# A minibinder interface on Moabitevirus alanyl-tRNA synthetase

The binder covers a surface of Moabitevirus alanyl-tRNA synthetase formed mainly by two helices and the short loop that joins them. This surface is largely nonpolar, with charged residues around its edge. The 81-residue minibinder meets it chiefly through its own third and fourth helices. Every structure and effect described here comes from computational prediction, and none from measurement.

Target sequence: MYSELSRRNEDVIESKMSEPRQKRMEVVGYKMEVTSMYSGNQVFPGDRLFELKATHGVPLEISVAAILNKGKVIDWGQFIEQARRNKFWDFQILDMITNAVQDAGTDPDYIAGVVERTKFYMLKNPLLNKSK

Starting binder: QKMSEEERAFLKAMLRLIRELRRNGKSVSREEIERELLEIKDKHGSPDFIDLFELFYYIFTSSNDRLIRRFFRWLERRLRQ

Folding the sequences together gives this model.
Amino acid sequence: MYSELSRRNEDVIESKMSEPRQKRMEVVGYKMEVTSMYSGNQVFPGDRLFELKATHGVPLEISVAAILNKGKVIDWGQFIEQARRNKFWDFQILDMITNAVQDAGTDPDYIAGVVERTKFYMLKNPLLNKSK
Amino acid sequence: QKMSEEERAFLKAMLRLIRELRRNGKSVSREEIERELLEIKDKHGSPDFIDLFELFYYIFTSSNDRLIRRFFRWLERRLRQ
Repeated sequence: MYSELSRRNEDVIESKMSEPRQKRMEVVGYKMEVTSMYSGNQVFPGDRLFELKATHGVPLEISVAAILNKGKVIDWGQFIEQARRNKFWDFQILDMITNAVQDAGTDPDYIAGVVERTKFYMLKNPLLNKSK
Repeated sequence: QKMSEEERAFLKAMLRLIRELRRNGKSVSREEIERELLEIKDKHGSPDFIDLFELFYYIFTSSNDRLIRRFFRWLERRLRQ
């Protein structure tokens, strides 16, 4: 479904498209498939999404709905890492993401995919105690 | 979420724009909306609000009335705090 070179992959990705394809987004460590599938203009940075909520108080579901309505995808890995830096526990982050995509009114397959990938990301990238 | 006086002024200008657009209905052109947004950015903007401005731009240029109404309600509530 995806590869390292975004230009080379346009033919493969577009012939299927859209997606998630099921293997939707084989994520195993490859910089999030988002980077390998899309140009930078199609990706909304997840740390910026976090700051819209944390700094400006914008409800996440409004931001998610607006971003997705413009046809962009969200780098949820960046959101998770920014939330971790701001002392949120992983279960709080998962709850925030789940509620946001549900309340944004996105389709059920997107909701399920984001939730599963968030859990997978947290499993593959555990928050380690630095210096205990 | 505490809000600086600069951010408050920025949000008040946005609220005034939404109210004006809703009073005039959907006949306002996209170009006029963009012009009004850029004037607000020029007068009240800051590097600290660049992400917030980009979100407003998405919402106001979306033609999605439901999203605009949800954002309007949030903005009104935010400014009462």

Binder helix 3 runs from the target's R48 and L52 across to its A66 and K70, while helix 4 covers the target's G57–P59 loop, I62 and A65. All changes are in the binder. Each variant is built on the current lead, initially the starting design, and compared with it; its changes are carried forward only if it takes the lead.

## Helices 3 and 4 across the target's loop

The first variant carries N64H and W74T, and predicted binding is greatly reduced. In the current lead, binder N64 sits in a loop and only grazes target N69. W74, on helix 4, hydrogen-bonds to the backbone of target G57 and lies against G57, V58, P59 and I62. The variant cannot be placed reliably, so its contacts are unknown. Threonine is too small to cover the same area, which makes it the likelier cause.

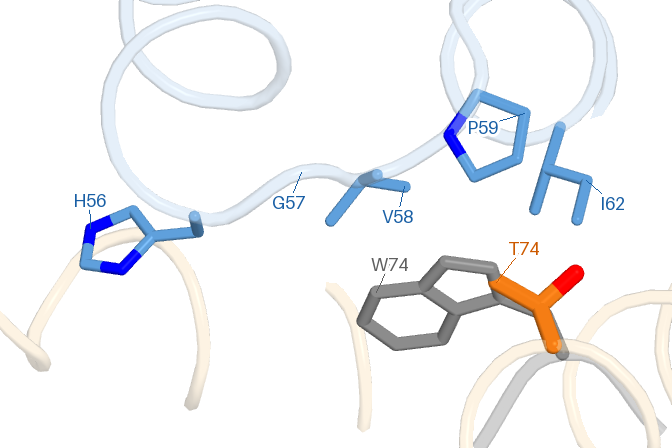
W74T laid onto the earlier pose beside target H56–P59 and I62, with the old side chain gray, the new one orange and target residues blue. These views use one predicted model apiece and draw its polar contacts as dashes; only those that persist from model to model count as bonds in the text.

With L52Q, E54K, Y58H and L67I, predicted binding is reduced. On helix 3, Q52 adds a hydrogen bond to target H56, but K54 puts a positive charge near target R48, where glutamate formed a salt bridge. H58 keeps tyrosine's contacts with target K70 and K72 while losing F44, A66 and I67. On helix 4, I67 trades target I62 for N69, and the whole pose shifts. Repulsion and poorer nonpolar coverage may both contribute.

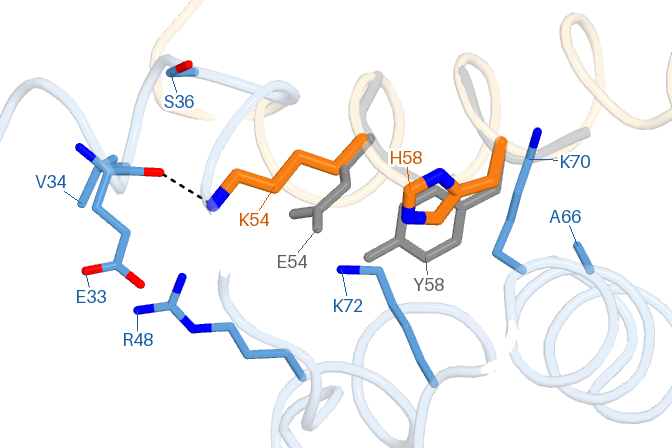
Y58H and E54K near target R48, A66, K70 and K72, with the old binder laid onto the new pose.

Combining L55N, Y58E, F71I and W74Q sharply reduces predicted binding and leaves no dependable model of the complex. Binder L55 normally rests on target L52, V58 and S63, and binder F71 on target I62. Along with the substitutions at 58 and 74, this variant shrinks or polarizes much of the binder's nonpolar face, so no single change can be blamed.

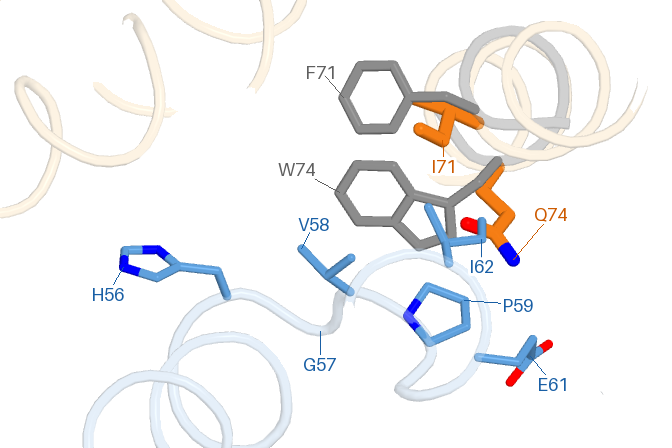
W74Q and F71I laid onto the earlier pose beside target H56–P59, E61 and I62.

Predicted binding is also much reduced by L67M with R78S. Binder M67 still meets target A65 and A66, but touches N69 in place of I62. Further along helix 4, S78 has no lasting contact, whereas the long arginine reached the backbone of target H56. Helix 4 thus appears to loosen at two separate points.

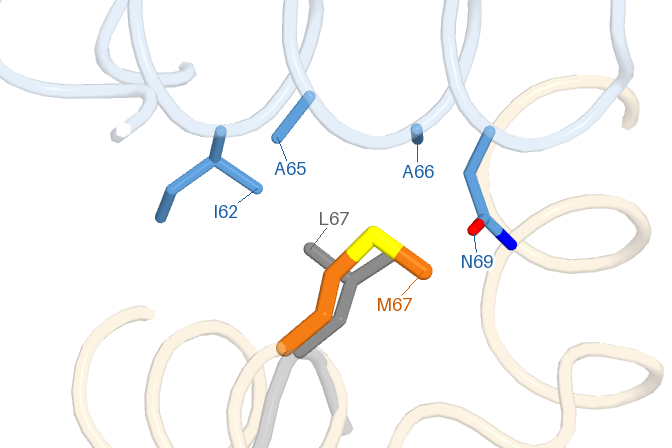
L67M among target I62, A65, A66 and N69.

The pair R66K and F71M improves predicted binding, and this variant becomes the current lead. Neither arginine nor lysine at binder position 66 makes a steady contact with the target, and M71 only brushes target I62, against which phenylalanine packed. The contacts do not explain the gain.

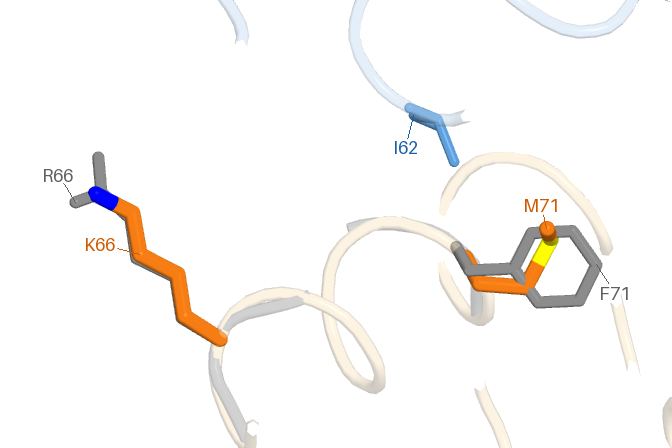
F71M and R66K with target I62, the old binder laid onto the new pose.

## The edges of the interface and helix 3

F49D alone reduces predicted binding. This residue lies in the binder loop before helix 3, and both side chains make only glancing contact with target H56. The contacts offer no reason for the loss, although an added charge could disturb the loop itself.

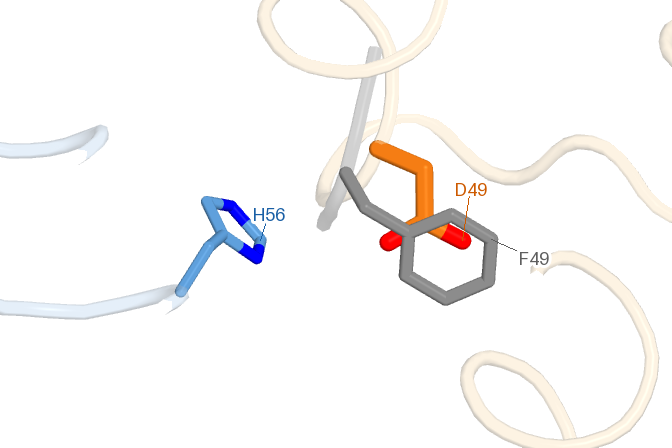
F49D near target H56.

A variant with E54N, L55E, T61V and L67S shows a large reduction in predicted binding. No trustworthy pose emerges. The changes remove the side chains that form a salt bridge with target R48 and a hydrogen bond with target K70, and they replace two interface leucines with polar residues. Glutamate at binder position 55 would face target L52 and V58, where burying a charge is probably costly.

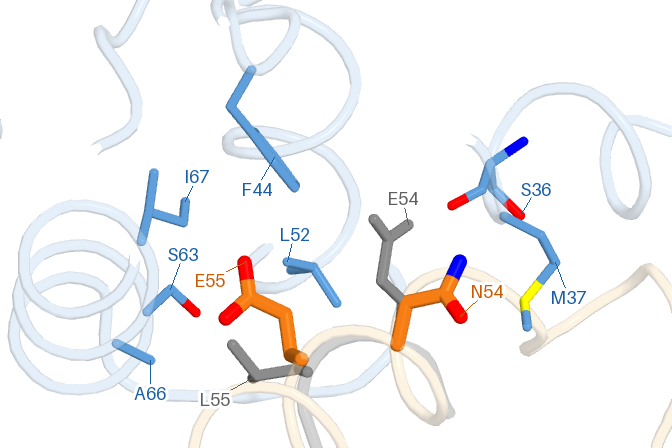
L55E and E54N laid onto the earlier pose near target F44, L52, S63, A66 and I67.

E54M by itself improves predicted binding and joins the current lead. Binder position 54 gives up its salt bridge with target R48 and, in a shifted pose, lies against target M17. That salt bridge is evidently dispensable in the model. A flexible nonpolar side chain seems to suit this part of helix 3 better than glutamate does.

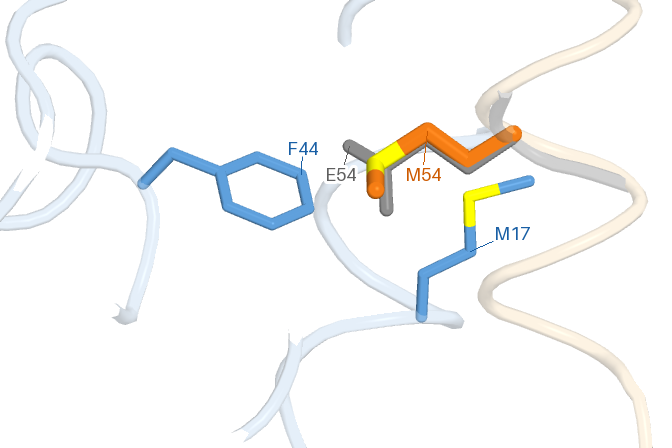
E54M with target M17 and F44, the old binder laid onto the new pose.

After R70K, predicted binding is essentially unchanged, and the change is not kept. Both side chains at this helix 4 position lean on target I62 and hydrogen-bond to the backbone of target D103. Each offers a hydrocarbon stem and a positive tip, which probably makes them interchangeable here.

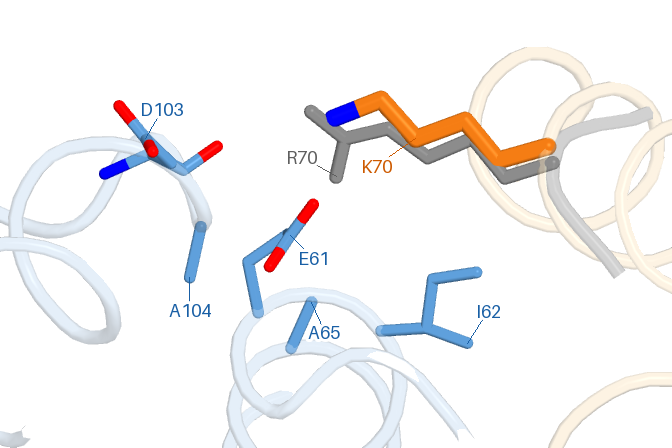
R70K beside target E61, I62, A65, D103 and A104.

E31K, L52E, L55Y and Y57L together reduce predicted binding severely. In the current lead, binder E31 on helix 2 skims target S6, and binder Y57 rests on target E10 and I13. The two binder leucines both cover target L52. A charge at one and a bulky ring at the other may spoil that shared patch, but the variant's placement is too uncertain to confirm this.

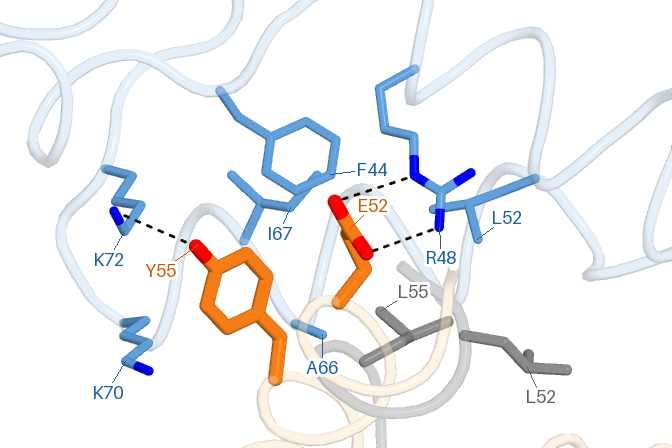
L55Y and L52E with target F44, R48, L52, A66, I67, K70 and K72.

Tested singly, Y58E reduces predicted binding. In the current lead, the binder's tyrosine hydrogen-bonds to target E14 and contacts F44, A66, I67, K70 and K72. Glutamate instead touches target Y38 and forms a salt bridge with target K70, and the binder shifts to make new contacts, including one with target Y30. These gains apparently fail to repay the loss of contact around target A66.

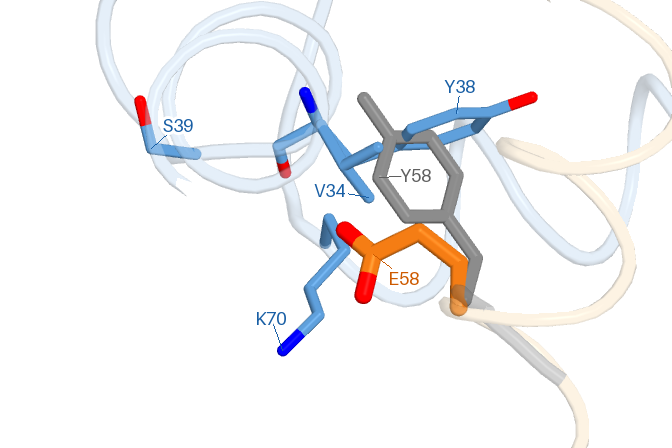
Y58E near target V34, Y38, S39 and K70, with the old binder laid onto the new pose.

## The surface around target I62 and A66

Predicted binding stays about level with Q1N, F53H, I59T and R70P, so the current lead stands. The binder's first residue loses a faint contact with target H56. On helix 3, H53 hydrogen-bonds to target Y38 where phenylalanine lay on I13, and T59 largely withdraws from target A66. Binder P70 keeps target I62 but loses the bond to D103. The pose shifts and new contacts form elsewhere, perhaps offsetting these losses and proline's usual strain on a helix.

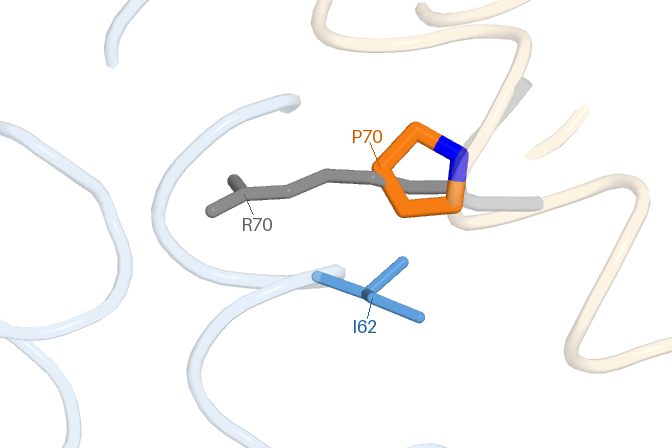
R70P beside target I62, with the old binder laid onto the new pose.

The set V28M, L55V, Y58S and R70K improves predicted binding, and all four changes enter the current lead. Binder position 28, in a loop, still has no steady target contact. V55 keeps target L52 and exchanges V58 and S63 for A66. S58 hydrogen-bonds to the backbone of target A66, while binder K70 forms a salt bridge with target E61.

In the shifted pose, binder M54 also reaches target A66, and binder I59 and M71 settle on target I62. Binder R30 no longer sits near the like charge of target K70, although binder L67 loses target A66. The smaller side chains may let helix 3 seat more closely, but none of the changes can be credited alone.

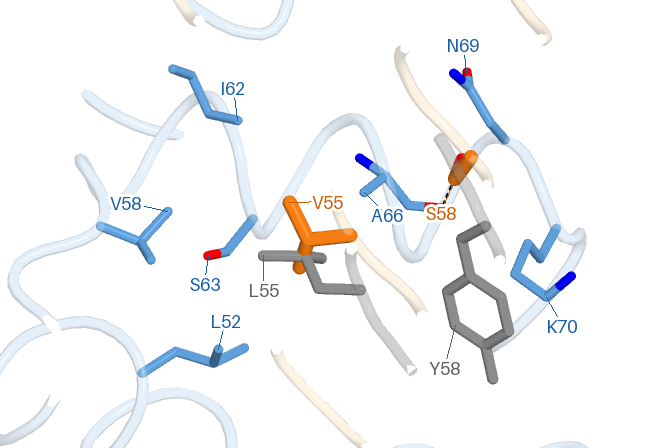
Y58S and L55V among target L52, V58, I62, S63, A66, N69 and K70.

With E7N and L67F, predicted binding is reduced. On binder helix 1, the shorter N7 loses glutamate's hydrogen bond to target H56. Binder F67 extends leucine's contact with target A65 to E61, I62 and A104. The lost bond may outweigh this wider coverage, or the ring may crowd the site.

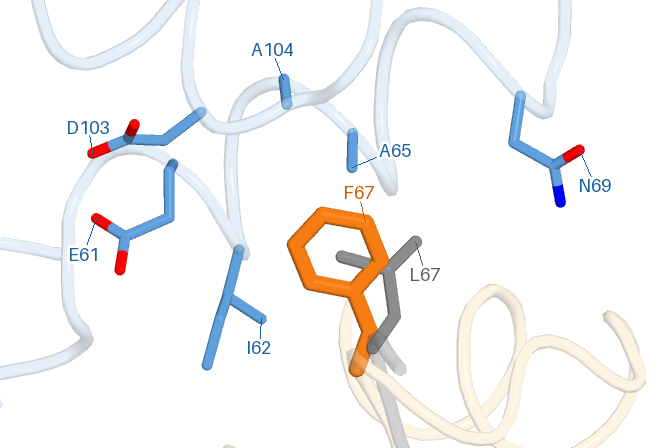
L67F among target E61, I62, A65, N69, D103 and A104.

## The loop and target H56

Q1S with W74F leaves predicted binding much as it was, and neither change is retained. Binder S1 loses light contacts with target A54 and T55. Binder F74 cannot donate tryptophan's hydrogen bond to target G57, yet it still covers G57, V58 and P59. This suggests that the aromatic face matters more than the bond, consistent with the large predicted losses in variants containing threonine or glutamine here.

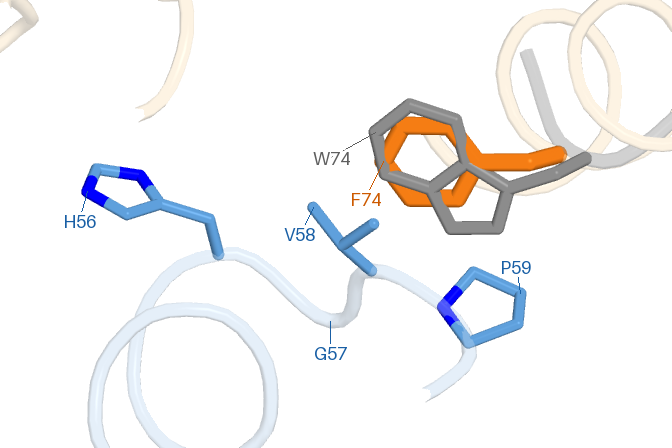
W74F against target H56, G57, V58 and P59.

A large reduction in predicted binding follows V55L, I59T, L67Q and K70V. Binder L55 returns to target V58 and S63, and both it and binder M54 lose target A66. Binder T59 leaves target I62 and scarcely reaches A66. Binder Q67 gains a hydrogen bond to target N69, but V70 cannot keep the salt bridge with target E61. Since I59T was tolerated in another combination, the likely cause is the joint loss of contacts along this target helix.

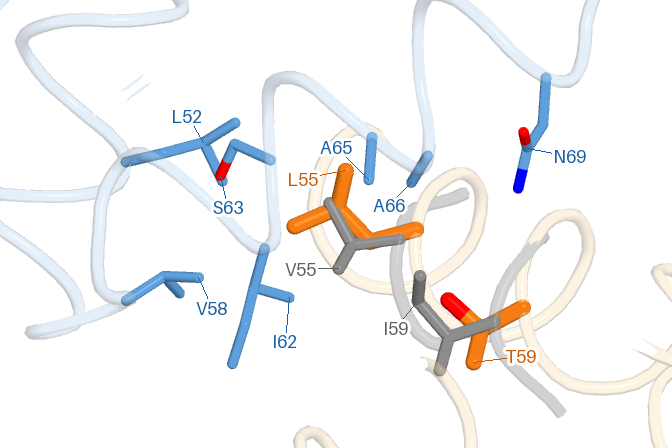
V55L and I59T near target L52, V58, I62, S63, A65, A66 and N69.

For D48E, M54G, V55S and R78G, predicted binding is heavily reduced, and the model finds no convincing arrangement. Binder D48, in a loop, has only marginal contact with target H56. The other changes remove nonpolar side chains from target F44, L52 and A66, as well as the arginine that bonds to H56. The two glycines may also destabilize the binder's helices.

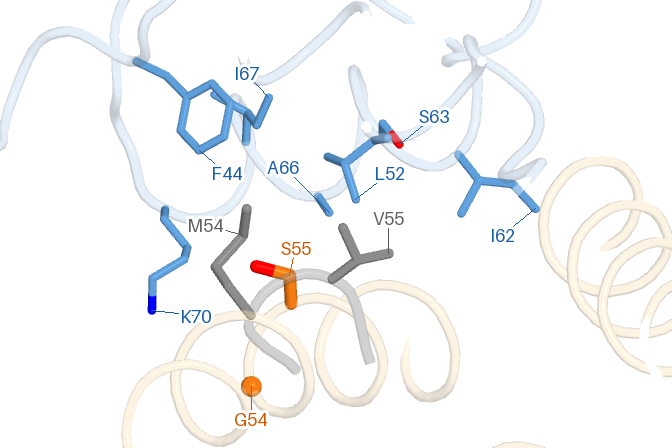
V55S and M54G laid onto the earlier pose near target F44, L52, I62, A66 and I67.

Q1L, E7Q, L52D and R78I reduce predicted binding. Binder L1 has no steady contact, and both Q7 and I78 lose hydrogen bonds to target H56. Binder D52 forms a new one to that histidine, but elsewhere binder M54 loses target A66 and binder V55 loses target L52. The new polar contact seems insufficient to cover these losses.

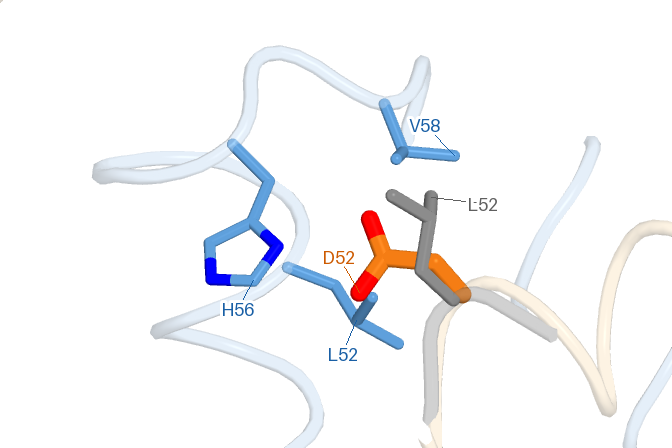
L52D beside target L52, H56 and V58.

## The resulting interface

The best design carries V28M, E54M, L55V, Y58S, R66K, R70K and F71M. Its predicted binding is greatly improved over the start, and its interface is modelled with confidence.

Final binder: QKMSEEERAFLKAMLRLIRELRRNGKSMSREEIERELLEIKDKHGSPDFIDLFMVFYSIFTSSNDKLIRKMFRWLERRLRQ

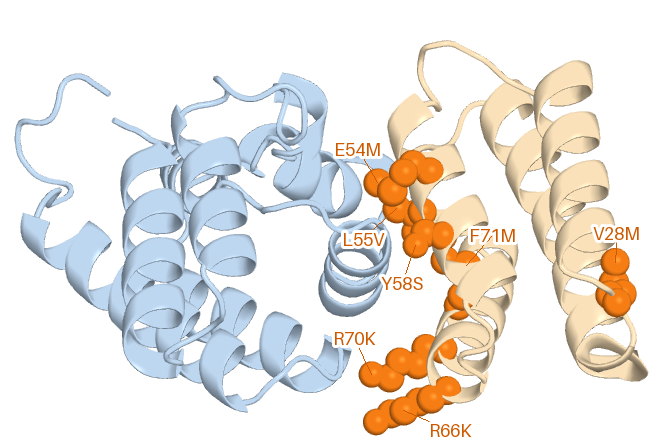
The final complex, with the target pale blue, the binder pale orange and side chains that differ from the start shown as orange spheres.

The predictions favor a nonpolar center on binder helix 3: methionine at 54 over target F44 and A66, valine at 55 over target L52 and A66, and isoleucine at 59 over target I62 and A66. With these neighbors, a small serine at 58 can bond to the target backbone. On helix 4, they favor an aromatic residue at 74 over the target's G57–P59 loop, with leucine at 67 on target A65 and methionine at 71 on target I62.

Around this center, the best design pairs binder D51 with target R48 and binder K70 with target E61, though position 70 tolerates other residues in some settings. Binder E7 and R78 hydrogen-bond to target H56, and binder L52 rests against it. Every variant that alters one of these three has reduced predicted binding, always alongside other changes.

The predictions argue against aspartate at binder position 49 and glutamate at 58. Less directly, since the evidence comes from combined changes, they disfavor polar residues at 55, 67 and 74 and glycine in the contacting helices. On this surface, a new hydrogen bond or salt bridge is not predicted to be reliable compensation for lost nonpolar fit.